A nanobody against the sensor protein TorS

The target was a sequence from the TMAO reductase system sensor TorS of Cognatishimia: MLDHQKINQLRNDLGAEGFAEIVDIFYEEVEEVFGRIQNDGASGTDMHFLKGSGANVGFAAFSKTCQIAEHSLNEGAQADLDAVRSSFYQSKQAFVAEFLEDQS

The starting binder was a nanobody of 120 residues: EVQLVESGGGLVQPGGSLRLSCTTSTSVSKLLIAGWYRQAPGKQRELVASIRKRGRKNYADSMKGRFTISRDNARNTVFLEMNNLTTEDTAVYYCNAEKYSAYSGTPEYWGQGTQVTVSS

Predicted starting complex, target first:
């Protein structure tokens, strides 16, 4: 679900506050793409952006799901956008459980 | 590419006040950190104030209590309110921001600066 090595590296590099802030921005970027593709449909470029963004913050399952969707769209097929959205929110829940619950 | 445009500088008497504005070409909510630096002639550029994505503010010790940083997300603008100015506050004031994107990283941006002159 999550790349723990990447996440821990980012937290160490940025500190807890800085890491939380980049995650906030990542969530906003993903939601902006989701809003746009809901109205206008998705492109391979959209999925490439989400794939890269997810990989860079350690949302590994989300990134993989976006890669599959990117491949489908680049072949002219339909992508499973519900899977993309579901993978994002499942990863978000896992992130809260694995990285935030132990600190409250 | 983010463009930062400062305004509100000028000539003011000691004890006076100014408000600097920095308008950004991107949503202010996407900035990891935004702030103000200043550089007086012959001196190094120094931090004046900064504000983080989640709102935590930081001030250089000598400005604390006289200067206030804030932002208006609707106008994509970061403000610096400067009160009780002295001749030692005379400098070019620069807007600075770090914009984060999970896709592309954290580039840093600078405005061209606005002159503040405090003179009797």

The site was helical. One stretch of the target offered the acidic E17, E21, D24, E28, E29 and E32, interspersed with the nonpolar A20, I22, I25 and F26. Another contributed H48, F49, G52, S53 and N56. The binder's CDR1 and CDR2 loops met the first stretch, and CDR3 spanned both. Residues are numbered sequentially along each chain, without an antibody scheme. All structures were computed, and every verdict on binding is a prediction from a modelled interface, not a measurement.

Round 1 made K30→R and Y100→R. K30 had formed a salt bridge with the target's E32, and Y100 had rested against its I22 and I25. With these mutations, the predicted association deteriorated. R30 kept the bridge, but R100 lost I25, suggesting that a charged chain covered these isoleucines less well than a ring.

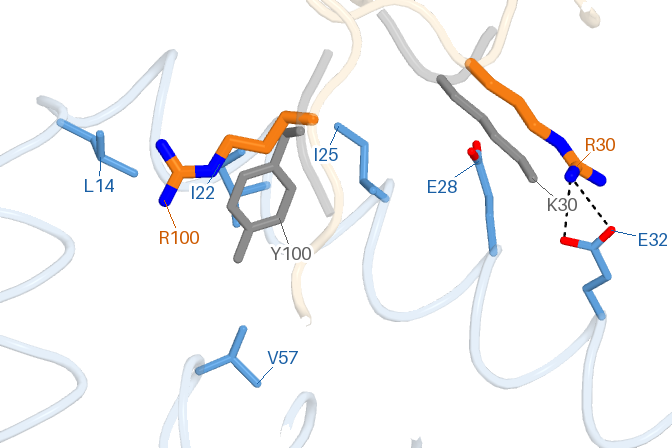
Y100→R and K30→R near target I22, I25 and E32, with old side chains gray, new ones orange and target residues blue. Only one of the repeated predictions is pictured each time, with dashes for its possible hydrogen bonds; the text goes by what most predictions agree on, which may be fewer bonds.

Round 2, again from the starting design, paired K30→Y with S101→R. K30 had bridged to the target's E32, and S101 had hydrogen-bonded to its E29. Against the best design so far, the variant ranked lower for predicted binding. Y30 lay against E28 and hydrogen-bonded to E32, while R101 found no lasting partner. Giving up the charge pair may have been costly.

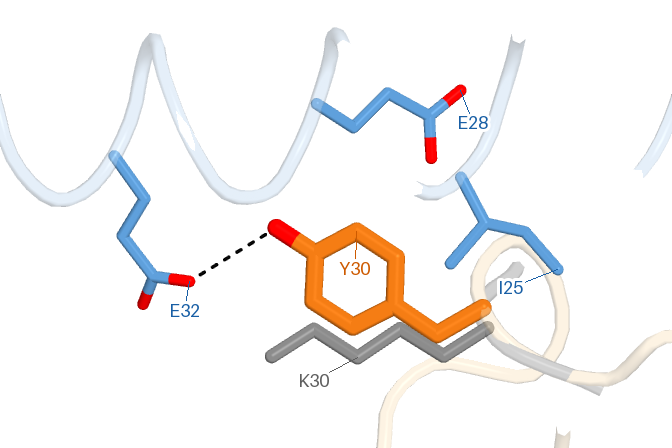
K30→Y near target I25, E28 and E32.

Round 3 introduced S29→G and R52→S. S29 had only grazed the target's E28, whereas R52 had formed salt bridges with E17 and E21. The variant was predicted to bind less tightly. G29 made no lasting contact, and S52 managed only a hydrogen bond to E21. A short, neutral serine probably could not replace an arginine spanning neighbouring glutamates.

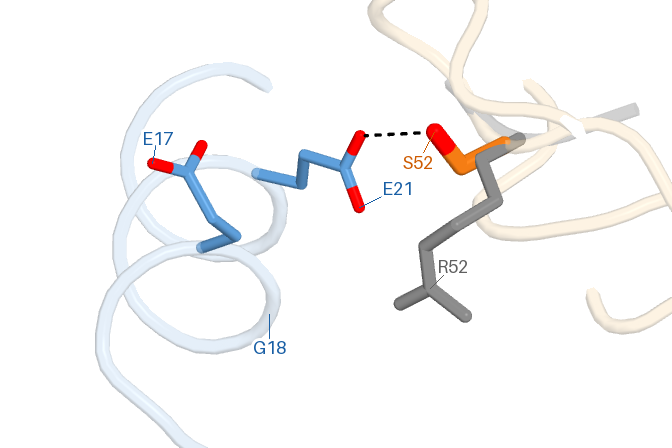
R52→S near target E17, G18 and E21.

Round 4 combined L32→V, R52→S and S101→G. L32 had leaned on the target's E21 and I22, R52 had paired with E17 and E21, and S101 had bonded to E29. The modelled association deteriorated sharply, and the binder could not be placed reliably. Shortening all these side chains together may have left too little to anchor it.

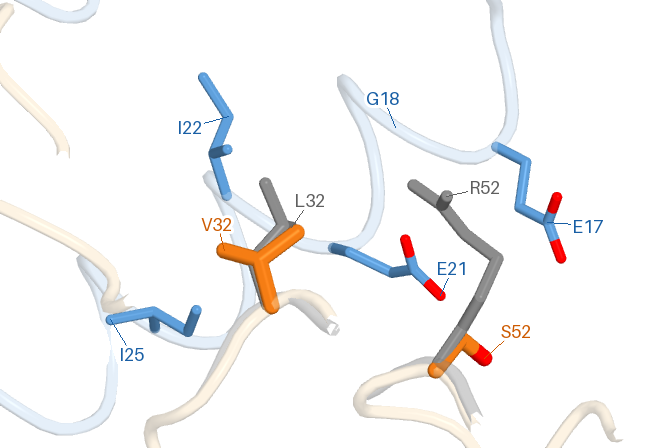
L32→V and R52→S, overlaid on the earlier design's pose near target E17, E21 and I22.

Round 5 made R54→M and Y100→F. R54 had touched the target's A20 and E21 and formed a salt bridge with D24, while Y100 had covered I22 and I25. The variant ranked below the best design so far for predicted binding. F100 kept its neighbours, as did M54 except for D24. Methionine can neither pair with a carboxylate nor donate a side-chain hydrogen bond, which may explain the decline, though the missing tyrosine hydroxyl could also have mattered.

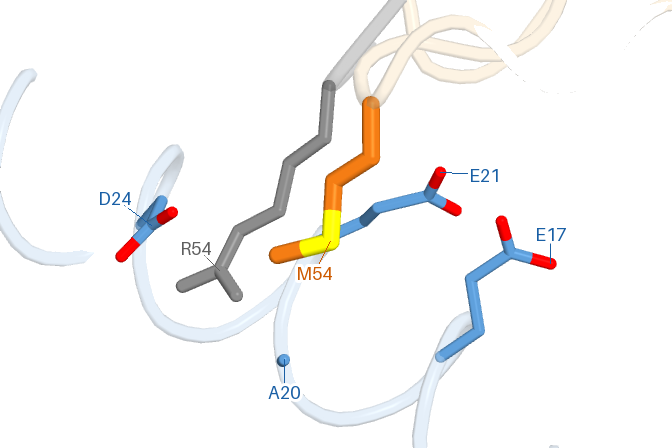
R54→M near target A20, E21 and D24.

Round 6 tested K53→Y with S101→N. K53 had lain along the target's E21 and I25 and bridged to E28, and S101 had bonded to E29. Weaker binding was predicted. Y53 added contact with D24 but reduced the E28 bridge to a hydrogen bond, and N101 lost E29. In CDR3, A102 lost the target's F26 and E29, and Y103 no longer pressed against H48. The extra ring surface apparently did not repay these losses.

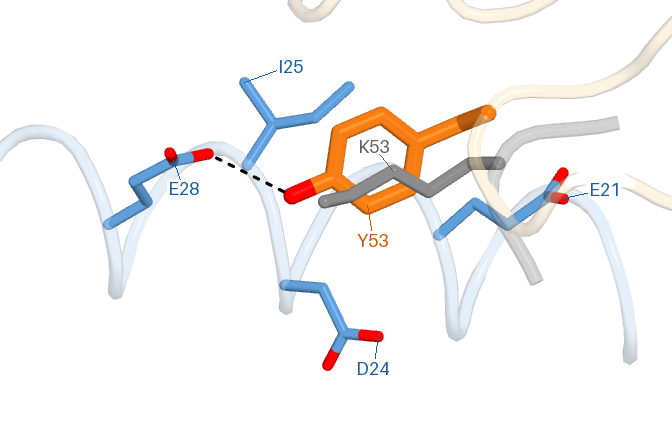
K53→Y near target E21, D24, I25 and E28.

Round 7 brought together S29→I, L31→F and R52→N. S29 and L31 had made little or no contact, while R52 had paired with the target's E17 and E21. The predicted association deteriorated greatly, and no dependable complex emerged. Removing the charge at 52 was again a plausible cause, although the added bulk in CDR1 could not be excluded.

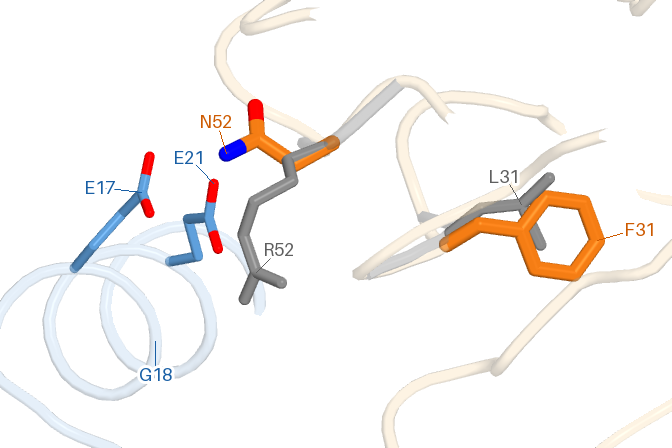
R52→N and L31→F, overlaid on the earlier design's pose near target E17 and E21.

Round 8 made L31→N and L32→I. L31 had lacked a regular partner, and L32 had rested on the target's E21 and I22. The variant ranked higher for predicted binding and became the best design so far. N31 just brushed I25, and I32 kept only E21. Nearby, the binder's S29 gained a hydrogen bond to E28 and its K30 settled against I25, while R54 lost E21. A small reseating of CDR1 may have helped, but neither mutation could be credited alone.

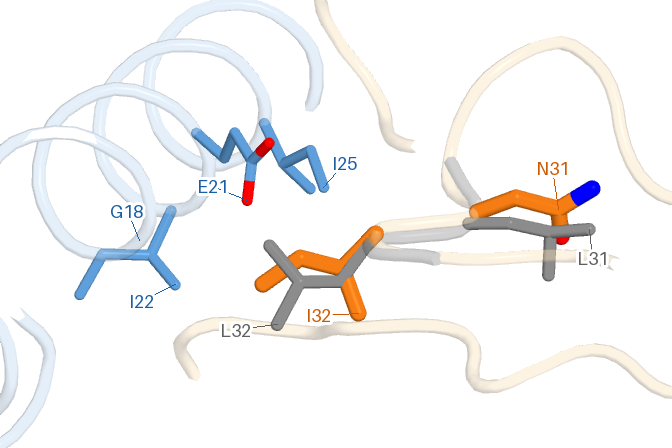
L32→I and L31→N near target E21, I22 and I25.

Round 9 added S29→N, K53→Y and S101→H to that design. S29 and K53 had both engaged the target's E28, by hydrogen bond and salt bridge respectively, and S101 had bonded to E29. Binding was predicted to be much weaker. N29 left E28, Y53 offered it only a hydrogen bond, and H101 had no regular partner. The binder's A102 again lost F26 and E29. As in round 6, the lost charge pair and a disturbed CDR3 were likely contributors.

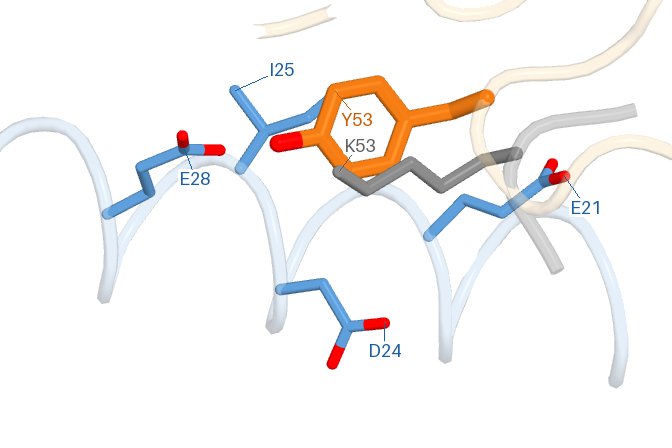
K53→Y near target E21, D24, I25 and E28.

Round 10 reversed an earlier mutation with I32→L and introduced R54→Y. I32 had touched only the target's E21, while R54 had touched A20 and bridged to D24. The predicted association improved, and both mutations were carried forward. L32 recovered I22. Y54 lay across A20, E21 and D24, hydrogen-bonding to D24 and the A20 backbone, and to E21 through its own backbone. Unlike methionine, tyrosine combined broad surface with a hydrogen-bond donor, which probably made the salt bridge dispensable, although the restored leucine may have shared in the gain.

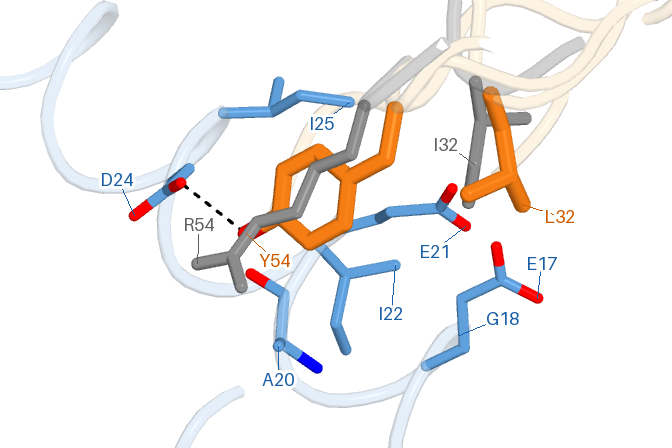
R54→Y and I32→L near target A20, E21, I22 and D24.

Round 11 paired Y100→F with S101→R. Y100 had covered the target's I22 and I25, and S101 had bonded to E29. The variant ranked far below the best design so far for predicted binding, and its placement was uncertain. With no reliable contacts to inspect, the effects of these adjacent CDR3 mutations could not be separated.

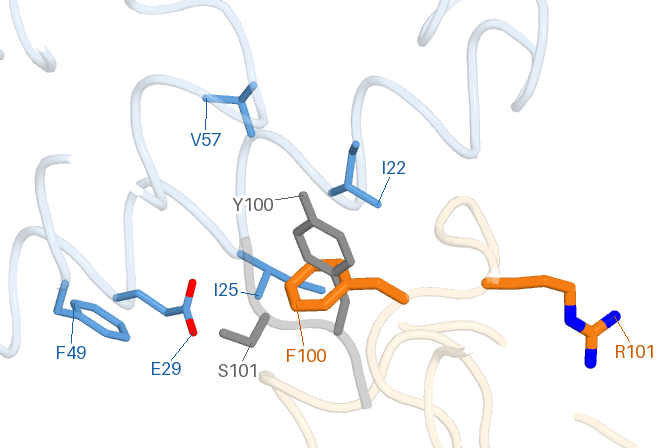
Y100→F and S101→R, overlaid on the earlier design's pose near target I22, I25 and E29.

Round 12 made K53→R and R56→N. K53 had touched the target's E21 and I25 and bridged to E28, and R56 had bridged to E17. The variant was expected to bind much less tightly. R53 preserved the lysine's contacts, but the new asparagine only hydrogen-bonded to E17, and the binder's R52 lost its own bridge to that glutamate. S29 and K30 also let go of E28 and I25, respectively. Leaving E17 without a positive partner seemed the likeliest cause.

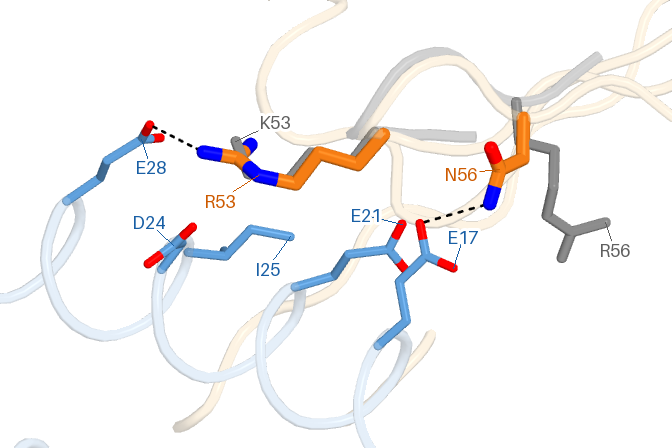
K53→R and R56→N near target E17, E21, I25 and E28.

Round 13 combined K30→Y, Y54→L and Y103→L. K30 had touched the target's I25 and E29 and bridged to E32, Y54 had covered A20, E21 and D24, and Y103 had nestled against H48, F49 and G52. The modelled association deteriorated severely, leaving no trustworthy arrangement. Leucine has neither tyrosine's flat face nor its hydroxyl, so both ends of the site may have loosened at once.

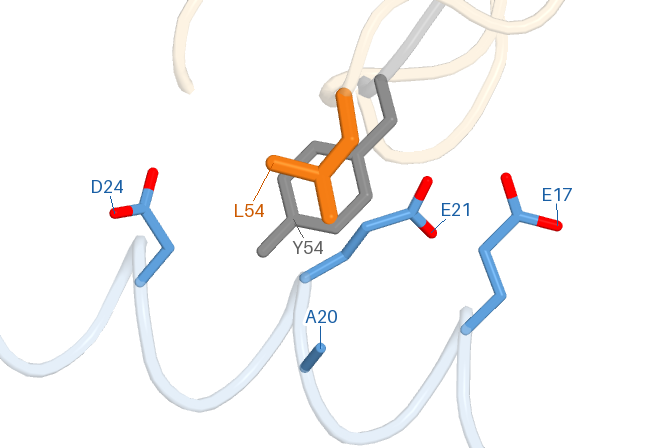
Y54→L near target A20, E21 and D24.

Round 14 introduced S29→H, R52→N and R56→Y. S29 had bonded to the target's E28, both arginines had paired with E17, and R52 had also held E21. The variant ranked far lower for predicted binding and could not be positioned with confidence. This fitted the idea that these glutamates needed positive partners.

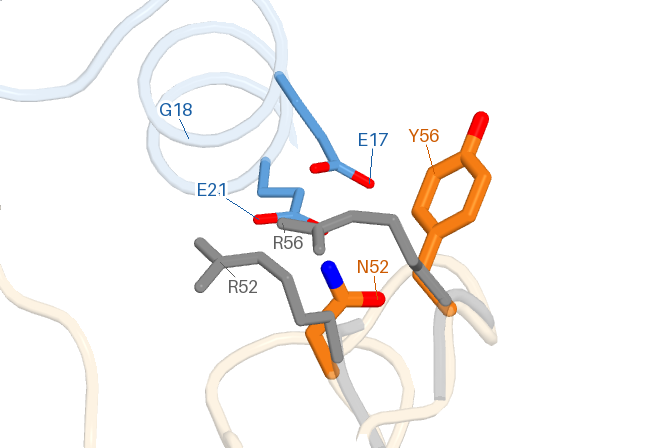
R52→N and R56→Y, overlaid on the earlier design's pose near target E17 and E21.

Round 15 made K53→R, Y54→R and Y100→F. K53 had bridged to the target's E28, Y54 had bonded to A20, E21 and D24, and Y100 had covered I22 and I25. Much weaker binding was predicted. R53 and F100 kept their predecessors' contacts. R54 regained the D24 salt bridge but lacked the ring's close fit against D24 and its bond to the A20 backbone, and CDR1 loosened as in round 12. This supported tyrosine at 54, though the other mutations may have carried costs that the contacts did not reveal.

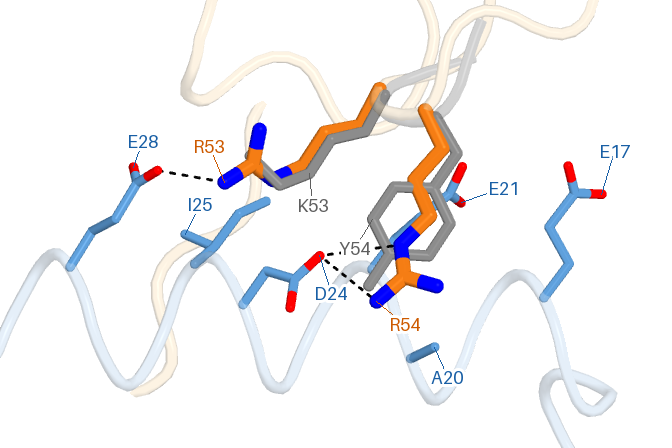
Y54→R and K53→R near target A20, E21, D24 and E28.

Round 16 combined the reversion N31→L with S101→R and P107→T. Of the old residues, only S101 had a regular partner, the target's E29. The predicted association improved, making this the best design so far. L31 and T107 stayed clear of the target, R101 merely skimmed E29, and S29 and K30 lost E28 and I25, respectively. However, the backbone of the binder's Y103 gained hydrogen bonds to the target's S53 and N56. CDR3 may have settled more favorably once the proline's constraint was gone. Since S101→R had also appeared in two poorer variants, its effect was probably either small or dependent on its neighbours.

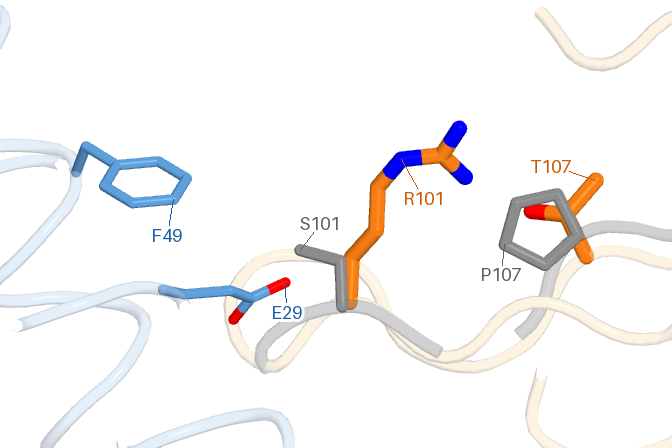
S101→R and P107→T, with target E29 and F49.

Round 17 made R52→G, R56→L and Y103→N. The arginines had held the target's E17 and E21, and Y103 had engaged H48, F49, G52, S53 and N56. The variant ranked far below the best design so far for predicted binding, with no credible placement. Removing the charge pairs and the aromatic anchor together probably left too little to orient the binder.

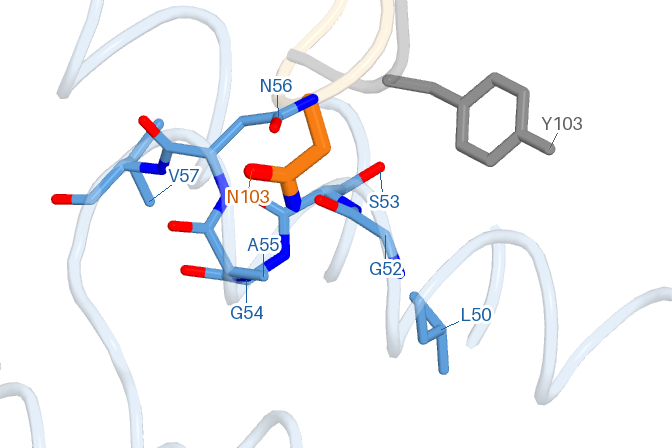
Y103→N, overlaid on the earlier design's pose near target G52, S53 and N56.

The best design overall came from round 16. It differed from the start by R54→Y, S101→R and P107→T, and it ranked far higher for predicted binding, with a confidently modelled interface.

Its sequence was: EVQLVESGGGLVQPGGSLRLSCTTSTSVSKLLIAGWYRQAPGKQRELVASIRKYGRKNYADSMKGRFTISRDNARNTVFLEMNNLTTEDTAVYYCNAEKYRAYSGTTEYWGQGTQVTVSS

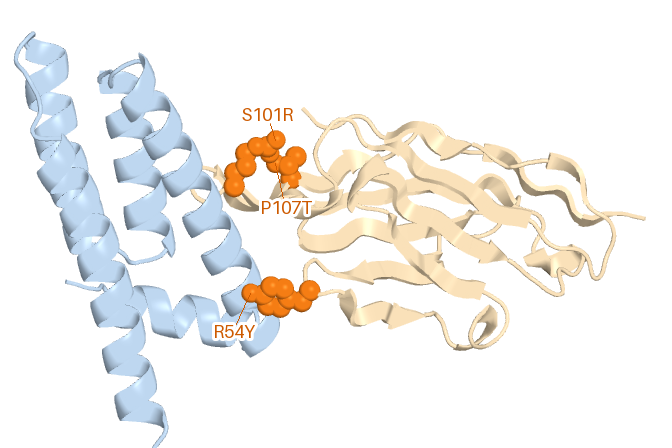
The final complex, with the target pale blue, the binder pale orange and the side chains that differ from the start as orange spheres.

Because mutations always came in groups, the preferences at single positions remain inferences. The predictions favored long, positive side chains facing the target's glutamates: binder R52 and R56 around E17 and E21, K53 at E28 and K30 at E32. They favored leucine at binder position 32 against E21 and I22, though isoleucine was tolerated, and tyrosine at 54, where it could both cover the helix and hydrogen-bond to D24. In CDR3 they favored Y100 over the target's I22 and I25, the small A102 against F26, and Y103 beside H48 and F49, with the loop's backbone bonded to S53 and N56. Binder positions 31, 101 and 107 allowed some variation, depending on context. The changes to avoid were neutral replacements for the basic residues facing those glutamates, loss of the interface tyrosines, and even the seemingly mild K53→R and Y100→F, which appeared only in designs predicted to bind less well.